# Design review: a minibinder for an AHH domain-containing protein

Target, an AHH domain-containing protein from Gammaproteobacteria (possibly one domain of it): MEKDWAHLQHERKKITSQVMLQQDLETCRAENKLKDEDELFEEAHHPTCVLARNLTAVGEPKPSSIHDPHHIIPGKGRFQQVRLVVTRLALHAHGIGINDPLNGAWLPRYKNDKGHWAGSEAPAHREIHRYNYESWIVNTFSSPMLPEQAMISRLQRVKHKLLHGGYPQKIIEKKDTSWSGQS

Starting binder, 70 residues: NASEDPNTPEGKKIKRIRRKLFIKEFKGELAIVEAAAKKNPSEAADRFIRLMKKLLKREEAKSAEEDYNN

Computed backbone of the complex, before any changes:
């Protein structure tokens, strides 16, 4: 009786917490559809806890302690900043925020963390902080007038390729300015 | 490295130079988008061009402020 009561209260708390996360995300998305695009551009992509919370809200909780949330379209980029800023603006032209879970994937943090059962074919997050990853993203989203449905579909495709090992090998290799970023 | 520290004179100079290069390259990207929008006009293209121009204006204002202060 006491054990059953404690279990039921724990389950109630978990359900309430998930509903609140989902409601917060729905509110954030509704607000983002009404924001000016430069307001969306000013949203911080760090700390990554916002992306992590939003991933949890759509049923993608952190798989393990060795996983980091990854922004598919980077907040500002390291090597190709102009082209990535244009790419980010295209995302925001559809009212999609930088921390929207459509723009997120869980990746193992380090090379030595690869092979974890929750995404055994995924690259390490640190392996793709590279010029060639940025080339792939710019190429994938290169049309500045990409319709919203196509933007979402391409984000989902990139996420699937990252998680299941379908990404171009080039993205984990050293800088190659001759590579166009094509799959 | 003093040039990587944005609080040093060297770092501030590098930041100014990088912003000017960003603005030049961004103008090139804007021209490409404008040409594409001319071939295929749409409200989405107009909105995107307005967004790019707004960001460009803000970056140009920052660059002018940095030149005045240095």
């Amino acid at each position: 009786m006491e054990k059953d009561w404690a279990h039921l209260q724990h389950e109630r708390k978990k359900i309430t917490s998930q509903v609140m996360l989902q409601q917060d995300l729905e509110t954030c998305r509704a607000e983002n559809k009404l924001k000016d695009e430069d307001e969306l551009f000013e949203e911080a992509h760090h700390p990554t806890c916002v992306l992590a919370r939003n991933l949890t809200a759509v049923g993608e909780p952190k798989p393990s302690s060795i996983h980091d949330p990854h922004h598919i379209i980077p907040g500002k980029g390291r090597f190709q900043q102009v082209r990535l800023v244009v790419t980010r603006l295209a995302l925001h032209a559809h009212g999609i925020g930088i921390n929207d879970p459509l723009n997120g994937a869980w990746l193992p943090r380090y090379k030595n963390d690869k092979g974890h059962w929750a995404g055994s074919e995924a690259p390490a997050h640190r392996e793709i902080h590279r010029y060639n990853y940025e080339s792939w993203i710019v190429n994938t989203f290169s049309s500045p007038m990409l319709p919203e449905q196509a933007m979402i579909s391409r984000l989902q495709r990139v996420k699937h390729k990252l998680l299941h090992g379908g990404y171009p090998q080039k993205i984990i290799e050293k800088k190659d300015t001759s590579w166009s970023g094509q799959s | 490295n003093a040039s990587e520290d944005p609080n040093t004179p060297e770092g501030k100079k590098i930041k100014r130079i990088r912003r000017k290069l960003f603005i030049k390259e961004f103008k090139g990207e804007l021209a490409i988008v404008e040409a594409a929008a001319k071939k295929n006009p749409s409200e989405a293209a107009d909105r995107f061009i307005r967004l790019m121009k707004k960001l460009l204006k803000r970056e140009e204002a920052k660059s002018a402020e940095e030149d005045y202060n240095n």

The site centered on a hydrophobic helix face formed by target Val82, Val85, Val86, Leu89 and Ala90. It was flanked by the acidic Glu37, Asp38 and Glu42, and by a loop carrying Pro144 and Met145. Both binder helices touched the hydrophobic face and the loop, and helix 2 also reached the acidic patch. Structures and binding outcomes alike were computed from models, not measured.

## The hydrophobic face and the neighboring loop

Round 1 made the substitution F22I in binder helix 1. All told, the variant was predicted to bind much more weakly than the starting design. Phe22 had rested against target Val82 and Val85, whereas with isoleucine the binder could not be placed reliably. The shorter, branched side chain probably could not cover both valines as the ring had.

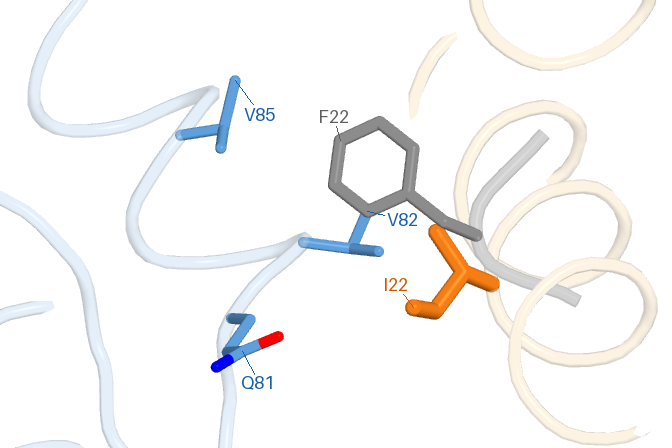
F22I beside target Gln81, Val82 and Val85, with the old side chain in gray, the new one in orange and target residues in blue. Only one of the repeated predictions is pictured each time, with dashes for its possible hydrogen bonds; the text counts only contacts that most of the models share.

Round 2 tried F22V, and predicted binding dropped relative to the starting design. Again, no dependable pose emerged. Valine cost less than isoleucine, for reasons the contacts did not reveal, but both results suggested that hydrophobicity was not enough without the ring's reach and flat shape.

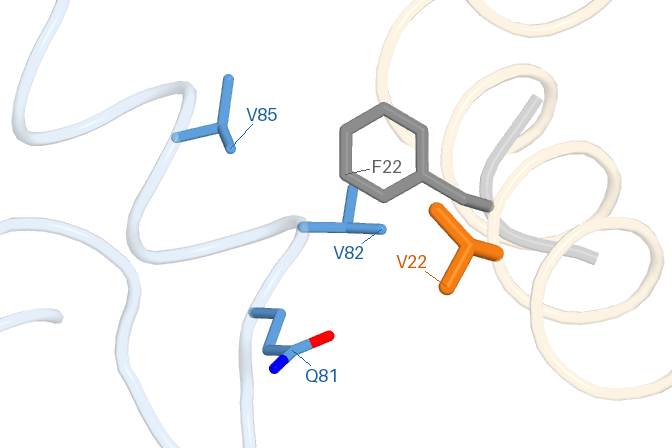
F22V with target Gln81, Val82 and Val85.

Round 3 introduced A45S in helix 2, which kept computed affinity about the same. Serine lay against target Met145 just as alanine had, so this position seemed to have room for a small hydroxyl group without benefiting from it. Ala45 was retained.

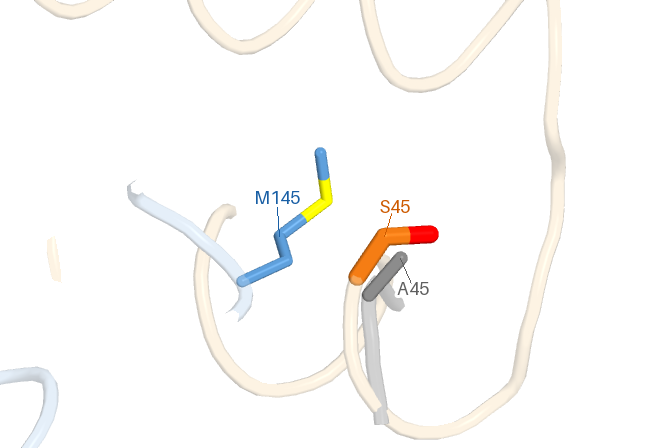
A45S next to target Met145.

Round 4 placed M52Y in helix 2, and the variant was expected to bind far more weakly. Met52 had touched target Val86 in the middle of the hydrophobic face, while the tyrosine variant had no convincing bound arrangement. A rigid ring with a polar tip may have been unable to fit where flexible methionine could. The starting binder remained the best design so far.

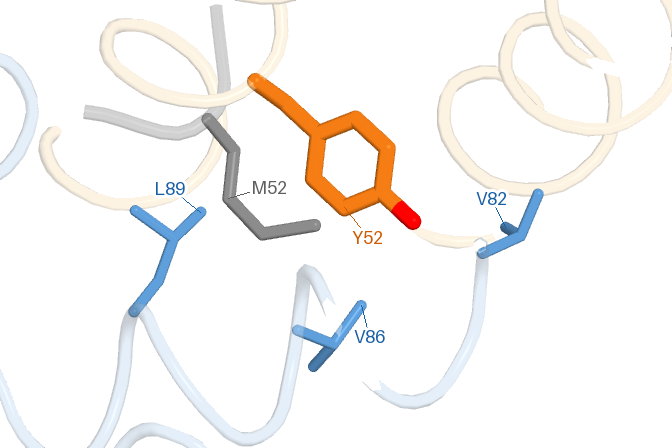
M52Y with target Val82, Val86 and Leu89.

In round 5, with E34M in helix 1, modeled binding rose sharply. Neither glutamate nor methionine made steady contact with the target. Elsewhere, binder Arg47 and Phe48 gained packing against target Ala93 and binder Leu55 met target Phe41, while binder Val33 loosened from target Pro144. The benefit therefore looked indirect, perhaps arising from how the two binder helices sat together. This variant became the best design so far.

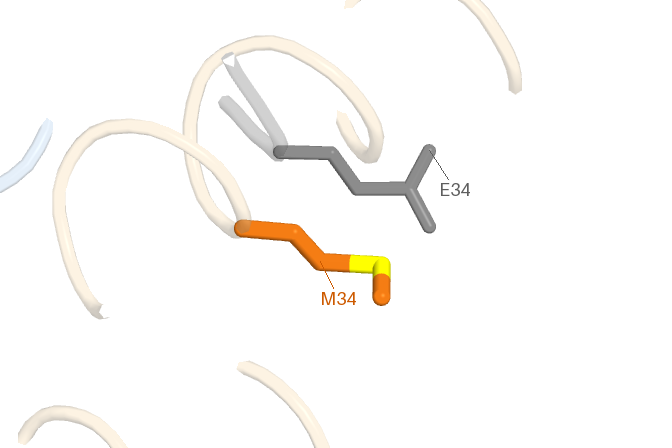
E34M, with no target residue close enough to be drawn.

## Helix 2 and the acidic patch

Round 6 added R47M to the E34M design, and it lowered predicted affinity greatly. Arg47 had donated a hydrogen bond to the backbone of target Lys35 while leaning on target Ala93. With methionine, the binder's placement became uncertain. Methionine can mimic arginine's hydrocarbon stem but cannot donate that hydrogen bond, a plausible cause of the loss.

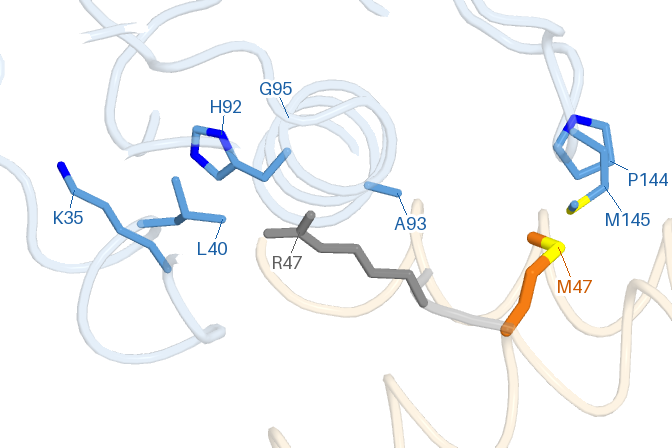
R47M laid onto the earlier pose, with nearby target residues including Lys35, His92 and Ala93.

Round 7 put R58P farther along helix 2. Overall, this variant was computed to bind much more weakly than the best design so far. Arg58 had formed salt bridges with target Asp38 and Glu42, and the proline variant gave no trustworthy pose. Proline removes the positive charge and also tends to break helices, and this round could not separate those effects.

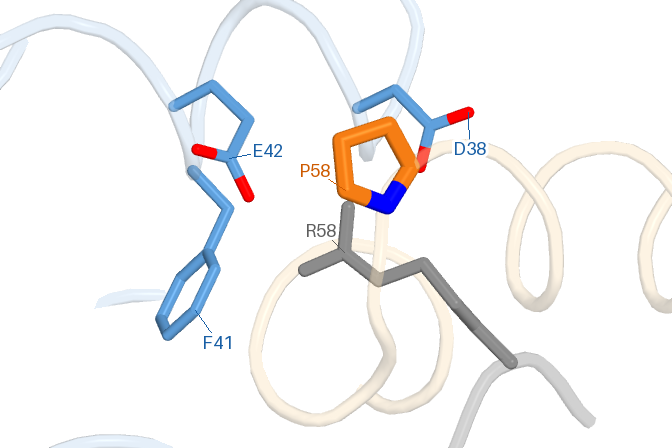
R58P laid onto the earlier pose, beside target Asp38, Phe41 and Glu42.

Round 8 tested R47L, and expected binding fell steeply. Like methionine, leucine left the complex without a well-defined arrangement. Since both residues suit helices and offer hydrophobic surface, the likelier missing ingredient was arginine's long reach and its hydrogen bond to the backbone of target Lys35. Arg47 stayed.

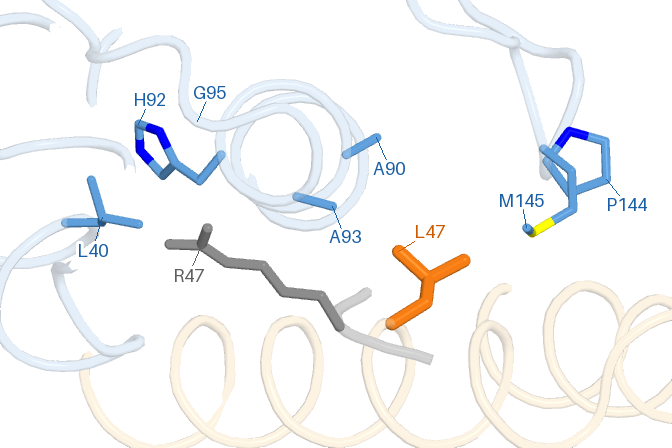
R47L laid onto the earlier pose, with nearby target residues including Leu40, His92 and Ala93.

## The loop-facing edge and the binder's N-terminus

Round 9 made A36S in helix 1, which lowered modeled affinity by a large margin. Ala36 had sat against target Pro144, and the serine variant could not be positioned with confidence. A hydroxyl may have been costly against the nonpolar proline ring, and serine also favors helices less than alanine does. The same exchange had been neutral at position 45, so its effect depended on the surroundings.

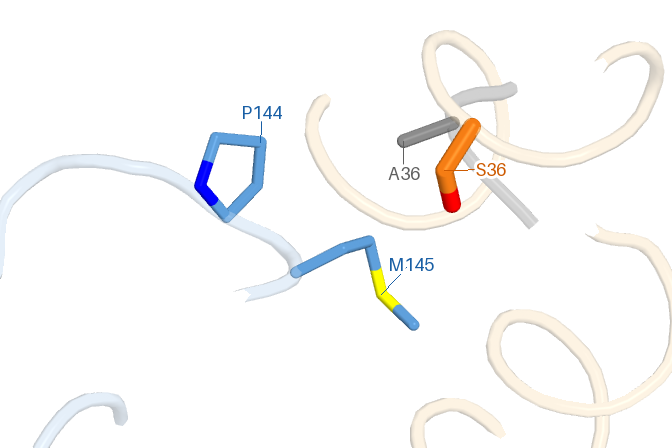
A36S laid onto the earlier pose, near target Pro144 and Met145.

Round 10 introduced A2P in the binder's N-terminal loop, and the variant was predicted to bind more strongly. Neither residue touched the target consistently, so the contacts did not explain the gain, although proline may have stiffened the loop. The best design so far now carried A2P and E34M.

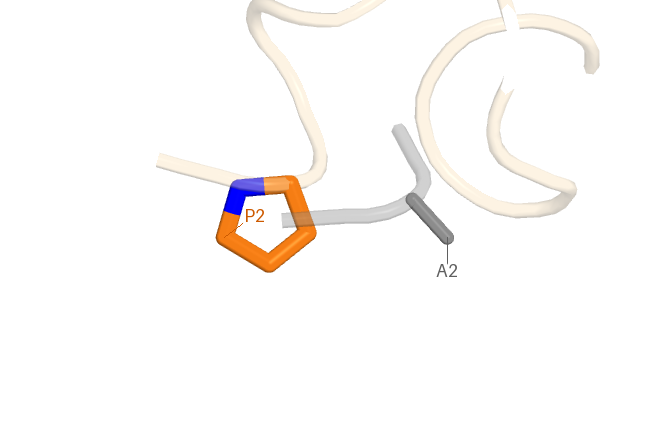
A2P, with no target residue near enough to appear.

In round 11, given A37V in helix 1, computed binding dropped sharply. Ala37 had only grazed target Met145, and valine packed against it more fully. However, the pose shifted: binder Ala36 lost target Pro144, and binder Arg47 and Phe48 lost target Ala93. The added bulk seemed to improve the local fit at the expense of the wider interface, and it was not kept.

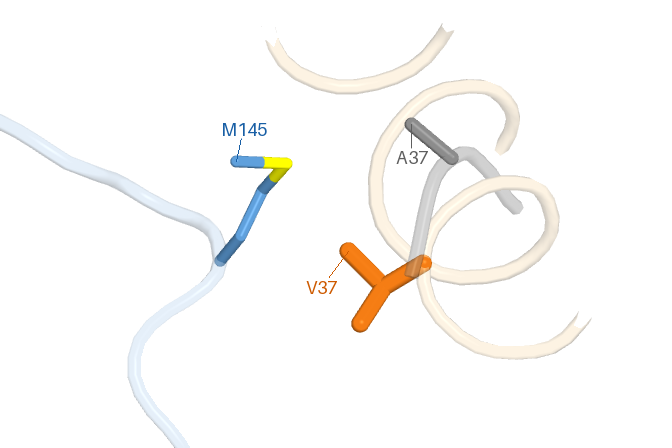
A37V beside target Met145, with the old binder laid onto the new pose.

Round 12 tried V33I, a helical turn earlier, and it lowered expected affinity greatly. Val33 had been in only light contact with target Pro144 and Met145, yet the isoleucine variant had no reliable pose. Even an extra methylene group may have crowded the target loop or the binder's own core. Light contact did not necessarily mean spare room.

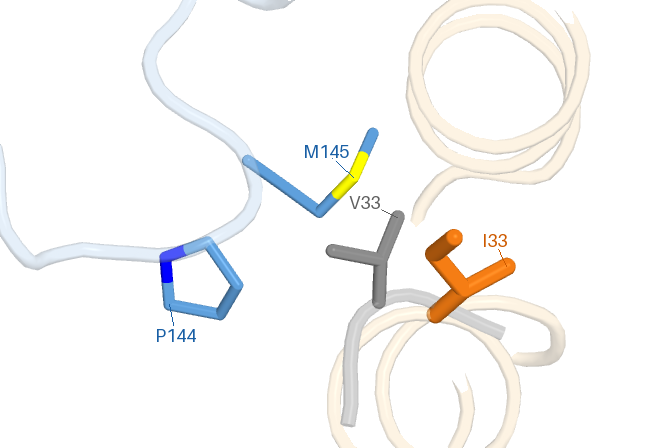
V33I laid onto the earlier pose, near target Pro144 and Met145.

## Helix 1 along the target's valines

Round 13 made F26R, and the variant was modeled as binding more weakly than the best design so far. Phe26 had spanned target Val82, Val86 and Leu89, of which arginine kept only Val86. Binder Phe22 moved from target Val85 to Val86, and binder Glu25 and Glu29 lost their packing on target Val82 and Val86, respectively. Binder Val33 did gain contact with target Pro144 and Met145, but a narrow, charged side chain seemed a poor replacement for a ring on this nonpolar surface.

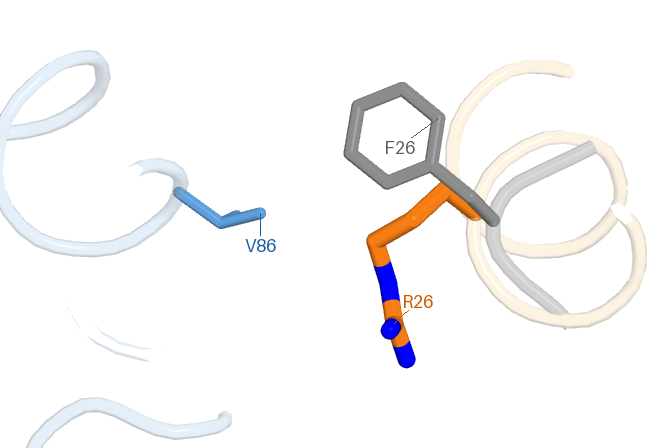
F26R beside target Val86, with the old binder laid onto the new pose.

Round 14 tested E25W, and predicted binding fell a long way. Glu25 had touched only target Val82, while tryptophan also reached Arg83 and Val86. Binder Val33, Leu51 and Arg58 picked up target Met145, Leu40 and Phe41, respectively. Against that, binder Phe22 lost target Val85, and binder Phe26 lost target Val82 and Leu89. The indole appeared to displace the phenylalanines from surface they already covered well. Glu25 was retained.

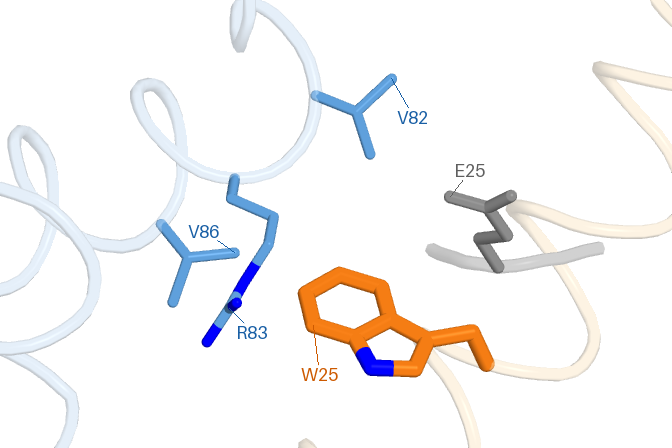
E25W with target Val82, Arg83 and Val86.

## Around target His94 and Met145

Round 15 placed A44W near the start of helix 2, and it raised computed affinity. Ala44 had scarcely reached target Ala93 and His94, whereas tryptophan lay against His94, Met145, Leu146 and Pro147. Binder Glu29 also gained packing and a salt bridge with target Arg83, and binder Ala37 settled against target Met145. Here the large ring seemed to cover vacant surface without displacing its neighbors. A44W joined A2P and E34M in the best design so far.

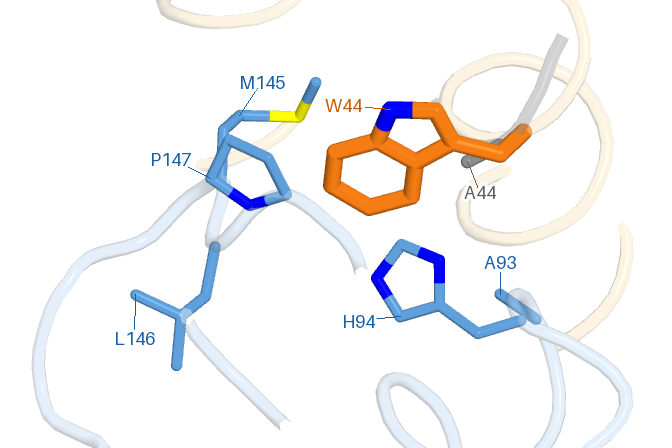
A44W with target Ala93, His94, Met145, Leu146 and Pro147.

Round 16 repeated A37V, now alongside Trp44. All told, the variant was predicted to bind about as well as the best design so far. Ala37 already rested on target Met145, and valine simply kept that contact. Because only A44W separated this background from that of round 11, the tryptophan apparently made valine tolerable, perhaps by steadying the pose. Ala37 stayed.

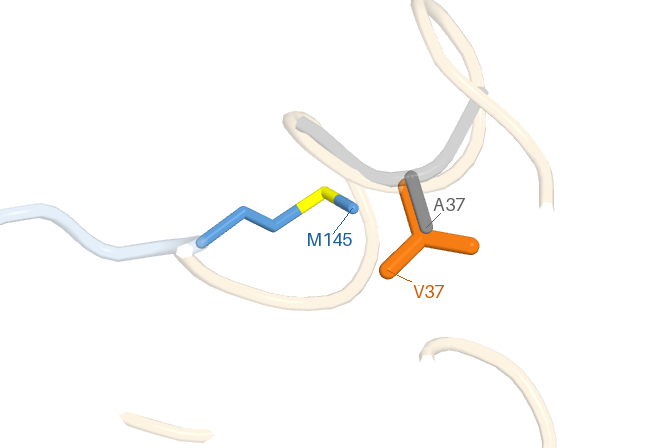
A37V next to target Met145.

## The rim at target Glu37

In round 17, with R50A in helix 2, modeled binding stayed roughly level. Arg50 had formed a salt bridge with target Glu37, and alanine made no lasting contact. Binder Leu51 also lost its packing on target Glu37, and binder Lys54 its salt bridge with target Asp38, while Lys54 and Arg58 of the binder gained packing on target Phe41. Either the new packing compensated or those ion pairs had contributed little. The substitution was not carried forward.

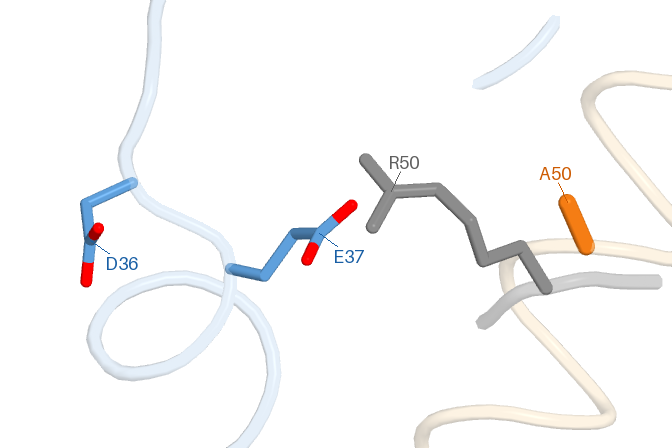
R50A near target Asp36 and Glu37.

## The whole interface

The best design overall combined A2P, E34M and A44W. It had a confidently modeled interface and was predicted to bind far more strongly than the starting binder.

Final sequence: NPSEDPNTPEGKKIKRIRRKLFIKEFKGELAIVMAAAKKNPSEWADRFIRLMKKLLKREEAKSAEEDYNN

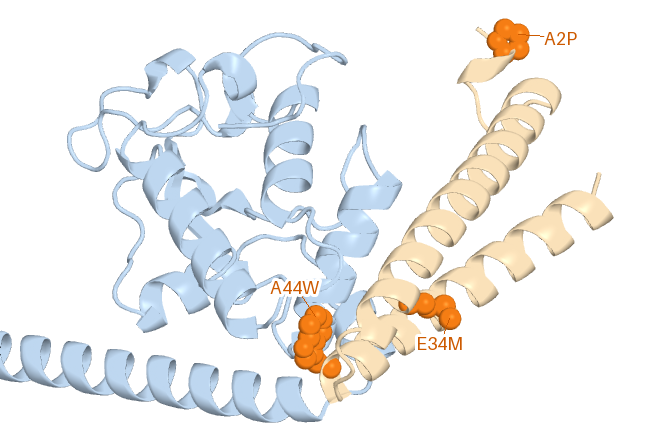
The final complex, with the target in pale blue, the binder in pale orange and side chains that differ from the start as orange spheres.

At the center of the site, the predictions favored aromatic side chains over the target's hydrophobic helix. Binder Phe22 and Phe26 covered the valines, with flexible Met52 beside them. Binder Phe48 and Leu51 extended that surface toward target Ala93, though neither was varied. On the acidic side, the models preferred arginine at binder position 47, hydrogen-bonded to the backbone of target Lys33 and Lys35 in the final design. Binder Arg58, paired with target Glu42, also looked worth keeping, although only proline was tried there, while binder Arg50 appeared dispensable.

Along the target loop, the predictions favored tryptophan at binder position 44 and compact side chains nearby: valine at 33, alanine at 36 and 37, and alanine or serine at 45. Valine at 37 was tolerated only alongside Trp44. Binder Met34 and Pro2 were favored despite making no steady target contact.

The models argued against replacing the binder's phenylalanines with branched or charged residues, making position 47 purely hydrophobic, or placing serine at 36 or proline at 58. They also disfavored the bulkier residues tried at 25, 33 and 52. Extra size at the interface improved predicted binding only where it reached open target surface and left the existing contacts intact.